Side-chain requirements for a minibinder against a DUF309 protein

The DUF309 domain-containing protein from a Chloroflexota bacterium poses a problem of mixed chemistry. Its helices and N-terminal loop present acids, bases, histidines and nonpolar groups within one site, and a partner must repay the cost of stripping water from whichever polar groups it covers.

Target sequence: MSPRTTLPPLTEDAKREALAKAVREFNSWRFYDCHETLEDVWRAESSDLVDFYQGIIKVAAGFHHLLRGNHKGTVNLLGPALTLLEPYRPSCLGVNVQRLIDEAGACYQRVRELGSQRLSEFDRATLPQIDYGAAPQ

Starting minibinder, 85 residues: QLNRYAWDLYYRVQYLVDPEKDEELRREREGYSPEERRLVREMKEVKKEIERARSEEEKMRAFERLDRLYMRFRRAKRRRKRREQ

Folding the sequences together gives this model.
Amino acid sequence: MSPRTTLPPLTEDAKREALAKAVREFNSWRFYDCHETLEDVWRAESSDLVDFYQGIIKVAAGFHHLLRGNHKGTVNLLGPALTLLEPYRPSCLGVNVQRLIDEAGACYQRVRELGSQRLSEFDRATLPQIDYGAAPQ
Amino acid sequence: QLNRYAWDLYYRVQYLVDPEKDEELRREREGYSPEERRLVREMKEVKKEIERARSEEEKMRAFERLDRLYMRFRRAKRRRKRREQ
């Protein structure tokens, strides 16, 4: 059962602006902000892009919890995120999805290897940057 | 389906109601409006209901209520931020 709270549709320009902003937030490690920015887009989306936005939201939320030392939250968010993003390979809406999956996947595997007791050993320099090229379309 | 969204919502609320070692959240909470403070308390209680739920139906009803509280909290936060600008 899905949550029942949805939002009215957004214009294409509003969605584009939100994605660009979310990418900048993600790439600045402002992961909580990134997920808030895309939340409204995700709740307003009715097309097959809904899982694209949710996947990015989950990656951002997963890394947010990673930086706070929450191993369970990290694993439970990143794993499903990679699955959600898979259909959008190699790219979607200007986002290099293949690279995001590959790099976030490496982080996911490393977090699982470390376990909760060794999570502080995670090398934050390996966090992905979203490779994004905005197109007018 | 439930697992895909329920975990998202659960961890968002966990962050908001348990201001552990996050100095930025602690500072942010100092500026919360009375409405924001009330909604955080309500979300914390519903999170506890989720953790103790004995059936999937009970858990789903609690998640639905948590989602509505979270959206109200986001709206309250946006109203405050507009006033501060």

All structures and binding outcomes described here are computed, not measured. Each step edits the baseline, meaning the best binder so far.

1. Tyr5→Trp/Arg12→Met alters the binder's first helix. Tyr5 rests on target Pro3 and Trp42, while Arg12 bonds to target His35 and Glu39 but lies near the like-charged Arg43. Predicted affinity stands far above that of the starting design, and both edits are carried forward. Trp5 adds contact with target Arg4, Met12 settles among target Tyr32, His35, Ala61 and His64, and binder Tyr70 now hydrogen-bonds to target Glu39. Broader packing and relief of repulsion plausibly contribute, though neither edit is isolated.

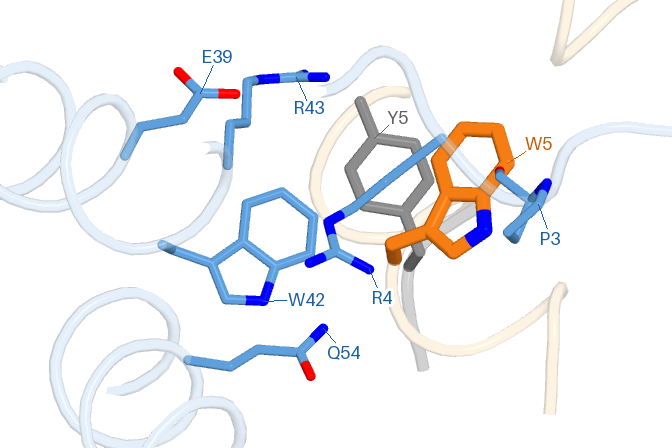
Tyr5→Trp near target Pro3, Arg4 and Trp42, with the old side chain gray, the new one orange and target residues blue. Here and below, any dashes link polar atoms that lie close in one sampled model; the discussion ignores those that don't recur across predictions.

2. Tyr15→Phe/Leu16→Met changes a ring lying against target Tyr32, His64 and Arg68, and a leucine that grazes Tyr32. Modelled binding is far worse than that of the baseline. Phe15 trades target Tyr32 for His65, Met16 remains peripheral, and binder Gln14 loses its hydrogen bond to target Asn70. The tyrosine hydroxyl may suit these polar surroundings, but the contacts hardly explain so large a loss.

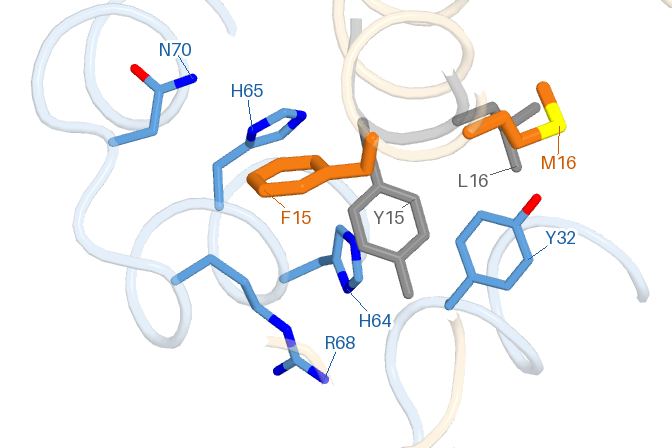
Tyr15→Phe/Leu16→Met beside target Tyr32, His64, His65, Arg68 and Asn70.

3. Tyr15→Phe/Tyr70→Phe removes the same hydroxyl along with that of Tyr70, which bonds to target Glu39. The prediction is a large setback. Both rings stay packed, but target Glu39 loses that hydrogen bond and its salt bridge to binder Arg74. A carboxylate left covered without these partners could be costly, as could the edit shared with step 2.

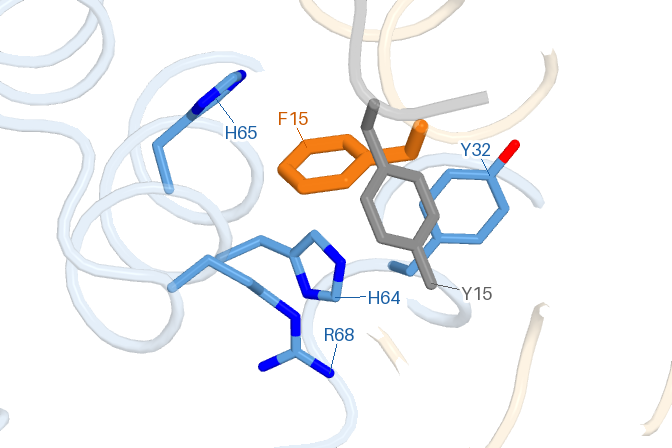
Tyr15→Phe among target Tyr32, His64, His65 and Arg68.

4. In Tyr11→Phe/Arg61→Tyr, the original tyrosine lies on target His65, Gly73, Asn76 and Leu77 and hydrogen-bonds to Asn76, while Arg61 has no lasting target contact. Judged against the baseline, the variant's computed hold is neither firmer nor looser, and it is not retained. Phe11 loses the bond to target Asn76 but keeps the packing and adds Lys72; Tyr61 finds no partner. The ring at position 11 seems to matter more than its hydroxyl.

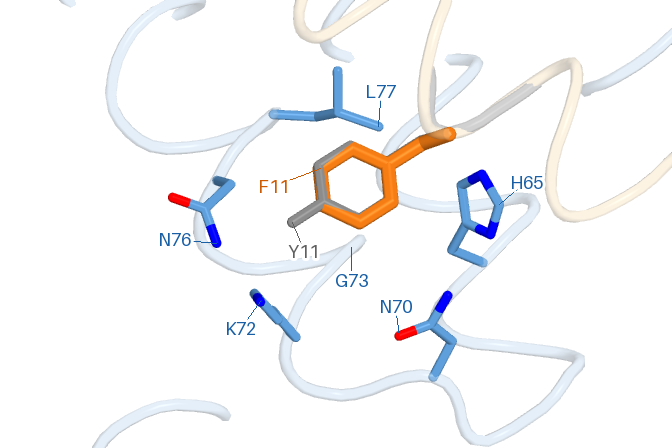
Tyr11→Phe with target His65, Lys72, Gly73, Asn76 and Leu77.

5. Arg4→Ser/Arg74→Lys replaces one arginine whose backbone bonds to target Lys58 and another that bridges target Glu36, Glu39 and Asp40. The variant is predicted to bind worse. Ser4 still bonds to target Lys58, but Lys74 loses target Glu36 and sits near the positive Arg43, and binder Tyr11 sheds some contacts. Lysine probably spans the acid cluster less well than a broad guanidinium group.

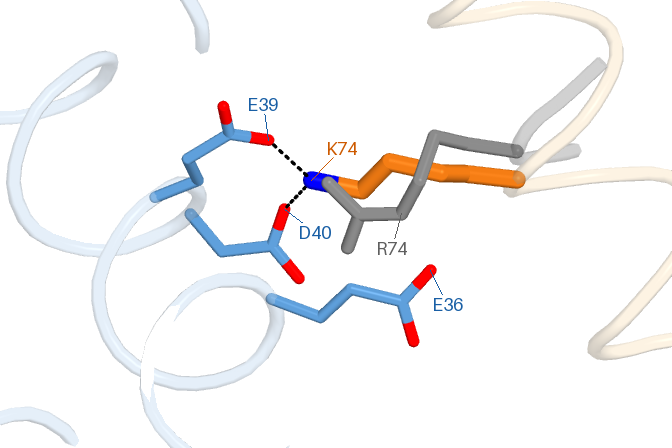
Arg74→Lys facing target Glu36, Glu39 and Asp40.

6. Glu64→Asp/Tyr70→Glu shortens a residue that brushes target Ser2 and replaces the ring bonded to target Glu39. According to the structural model, the pair greatly decreases binding. No reliable arrangement of the complex emerges, so new contacts cannot be read. Repulsion between Glu70 and the target's acids is a reasonable guess.

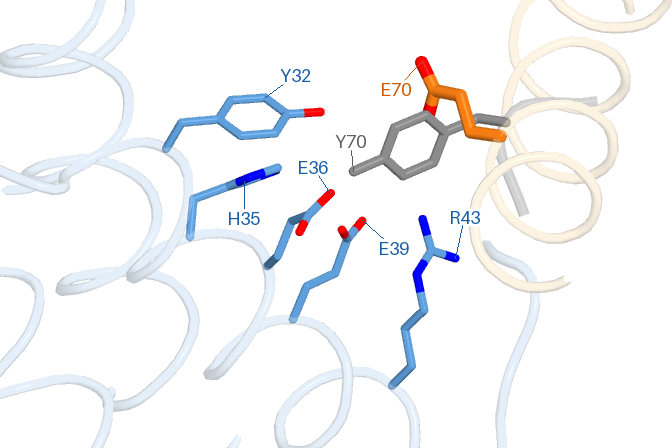
Tyr70→Glu laid onto the baseline pose, near target Glu36, Glu39 and Arg43.

7. Tyr11→Gln/Glu64→Trp exchanges the ring lying across target His65, Gly73, Asn76 and Leu77, and the glutamate at the edge of target Ser2. Expected affinity falls far below that of the baseline. The binder cannot be placed with confidence. Since phenylalanine is tolerated at position 11, loss of the ring is a likely cause, although the bulky Trp64 may contribute.

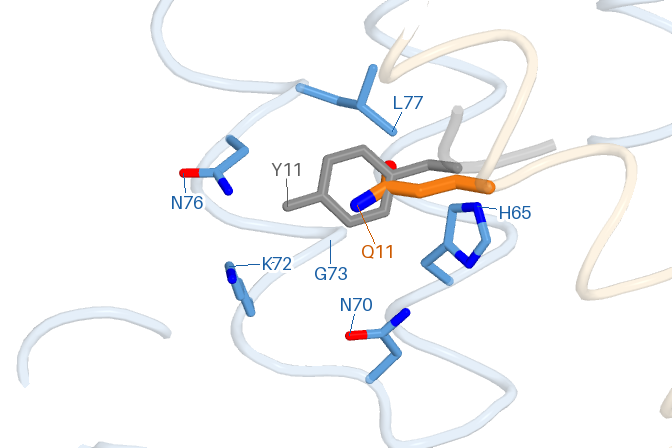
Tyr11→Gln with target His65, Gly73, Asn76 and Leu77.

8. Leu16→Thr/Glu24→Ala changes a leucine that skims target Tyr32 and a glutamate without a steady target partner. Computed binding is far worse than the baseline's. Thr16 gains a hydrogen bond to target Tyr32, but binder Tyr70 and Arg74 lose their polar bonds to target Glu39. This echoes step 3 and suggests an indirect disturbance, perhaps because threonine is less suited to a helix.

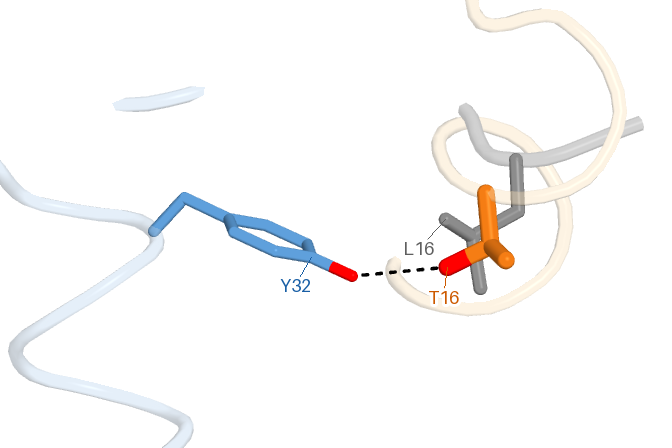
Leu16→Thr beside target Tyr32.

9. Arg4→Asp/Asp8→Thr changes two partners of target Lys58, held by the first through its backbone and by the second through a salt bridge. The prediction is an improvement, and both edits enter the baseline. Asp4 keeps the backbone bond, while Thr8 hydrogen-bonds to target Lys58 and packs against Leu77. The backbone of binder Trp5 also engages target Gln54. Threonine may suit this partly nonpolar spot, and aspartate may stabilize the start of the helix; their shares are unresolved.

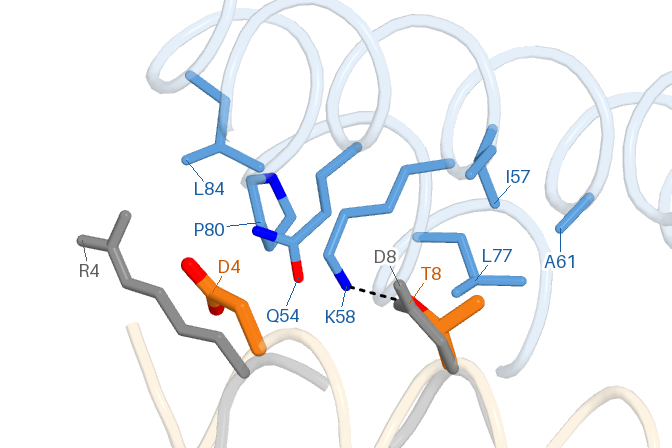
Arg4→Asp/Asp8→Thr near target Gln54, Lys58 and Leu77.

10. In Leu25→His/Glu64→Arg, the leucine has no persistent target contact and the glutamate rests on target Ser2. The modelled hold is about as firm as that of the baseline, which stays. His25 reaches target Tyr32, Arg64 only grazes target Pro3, and binder Met60 leaves target Met1. These changes may cancel, or each may count for little.

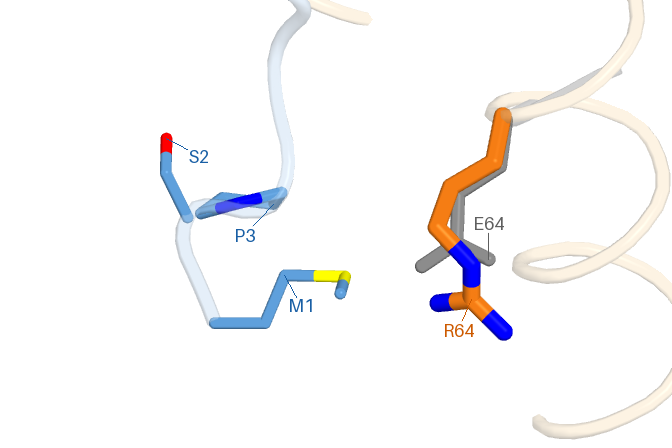
Glu64→Arg near target Met1, Ser2 and Pro3.

11. Lys47→Leu/Leu69→Ile alters residues in the third and fourth helices, neither in steady contact with the target. The variant is expected to bind about as well and is not adopted. The new side chains also lie outside the interface. Binder Asp67 loses its hydrogen bonds to target Thr5, which suggests that these are dispensable.

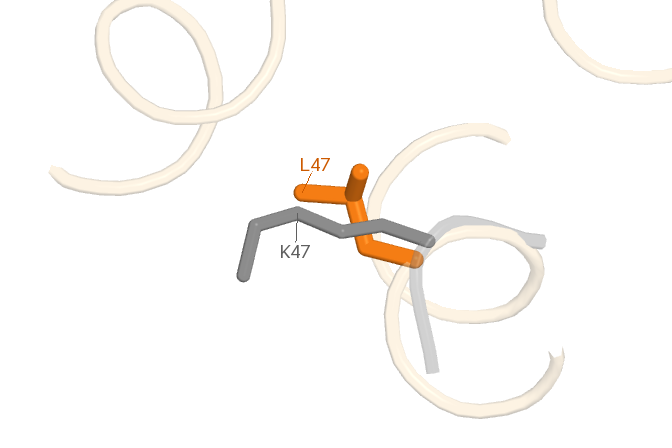
Lys47→Leu, with no target residue close enough to be drawn.

12. Trp5→Tyr/Tyr15→Gln replaces the indole lying on target Pro3, Arg4 and Trp42 and the ring lying on target His64, His65 and Arg68. In the model, this decreases binding. Tyr5 gains hydrogen bonds to target Glu39 and Arg43 but leaves Pro3 and Arg4; Gln15 bonds to target His64 but leaves Arg68. The new polar bonds apparently do not repay the lost aromatic surface.

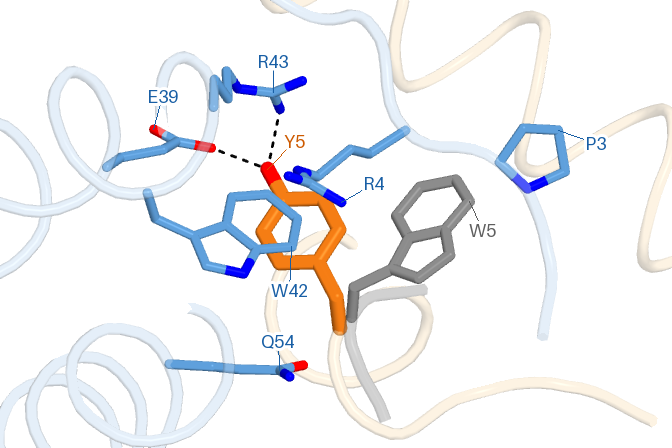
Trp5→Tyr among target Pro3, Arg4, Glu39, Trp42 and Arg43.

13. Thr8→Met/Tyr15→Lys changes the threonine touching target Lys58 and Leu77 and the tyrosine against target His64, His65 and Arg68. Predicted affinity stands far below the baseline's. There is no dependable pose to inspect. Methionine may be too long for its site, and Lys15 would bring positive charge toward target Arg68.

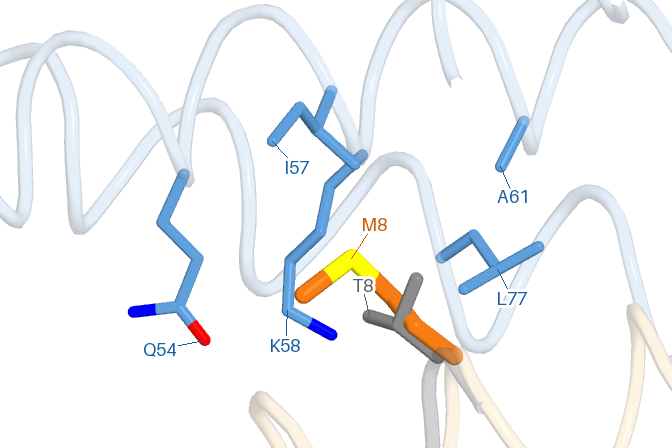
Thr8→Met laid onto the baseline pose, near target Ile57, Lys58, Ala61 and Leu77.

14. Glu57→Leu/Glu64→Arg removes two acids from the fourth helix, of which only Glu64 steadily meets the target, at Ser2. Computed binding is on par with the baseline, which is kept. Arg64 rests on the same serine and Leu57 makes no lasting contact, so charge seems unimportant here.

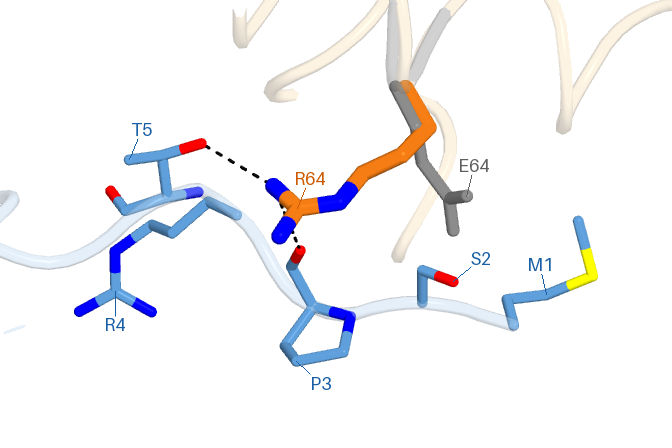
Glu64→Arg alongside target Met1 through Thr5.

15. Glu24→Asp/Leu25→His changes neighbors in the second helix, both without stable target contacts. The predicted result is an improvement, and the pair is carried forward. His25 lies against target Tyr32, and binder Tyr15 and Lys21 gain hydrogen bonds to target Asn70. His25 makes the same contact in step 10 without net benefit, so Asp24, although outside the interface, may help by adjusting the nearby binder loop.

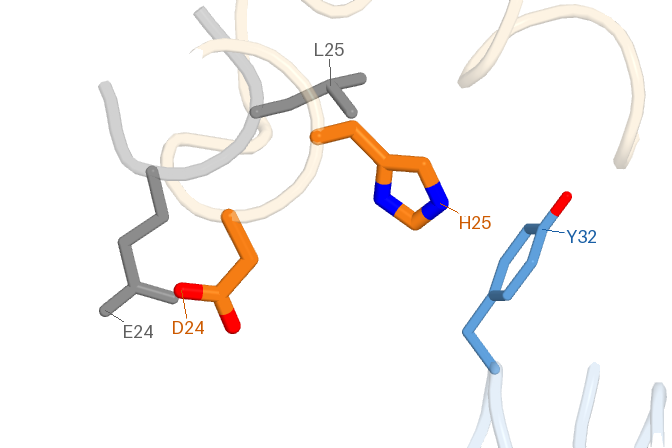
Glu24→Asp/Leu25→His near target Tyr32.

16. In Arg75→Ala/Lys77→Arg, the original arginine has no regular target partner and the lysine pairs with target Glu36. Judged against the baseline, the predicted hold is looser. Arg77 keeps the salt bridge, but binder Arg74 nears target Arg43, Tyr15 loses target His65 and Asn70, and Lys21 leaves target Arg68. The local contacts offer no explanation; a small shift of the whole binder is possible.

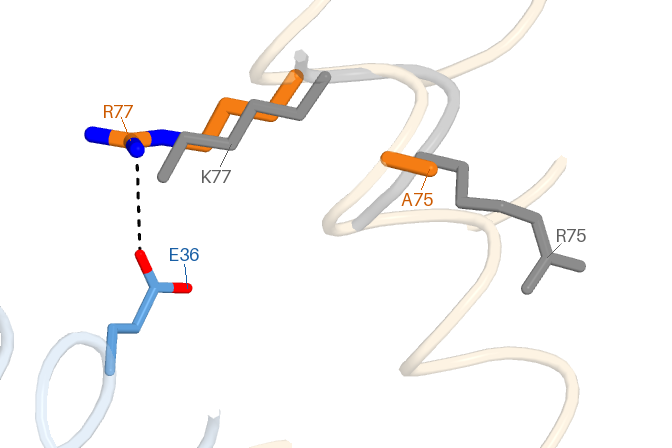
Arg75→Ala/Lys77→Arg near target Glu36.

The best design is that of step 15, carrying Arg4→Asp/Tyr5→Trp/Asp8→Thr/Arg12→Met/Glu24→Asp/Leu25→His. It is predicted to bind far better than the starting design, with a confidently modelled interface.

Final sequence: QLNDWAWTLYYMVQYLVDPEKDEDHRREREGYSPEERRLVREMKEVKKEIERARSEEEKMRAFERLDRLYMRFRRAKRRRKRREQ

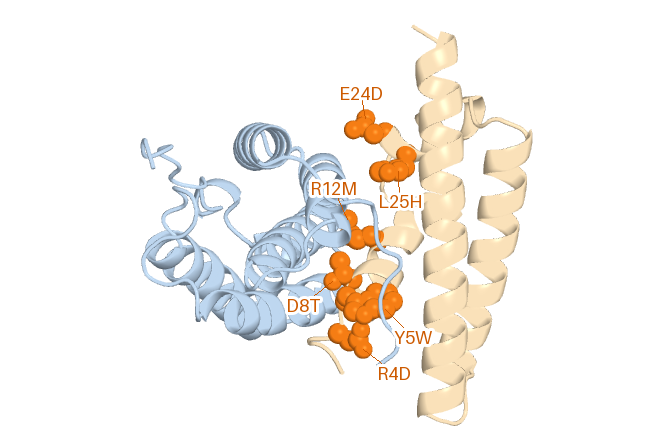
The final complex, with the target pale blue, the binder pale orange and side chains that differ from the start as orange spheres.

For this target, the predictions favor a first helix rich in packing surface: tryptophan at binder position 5 against target Trp42, an aromatic ring at 11, methionine at 12 among the target's rings, and tyrosine at 15 beside target His64 and Arg68. They also favor aspartate at 4 with a small, polar threonine at 8, and aspartate at 24 with histidine at 25, although all these preferences come from paired edits. On the fourth helix, they favor Tyr70 as a hydrogen-bond donor and Arg74 as a broad cation for target Glu36, Glu39 and Asp40. The substitutions tried at binder positions 47, 57, 61 and 69 appear to offer little. The predictions argue against removing the ring at 11, replacing Tyr15 or Leu16, placing an acid at 70, or depriving target Glu39 of its partners.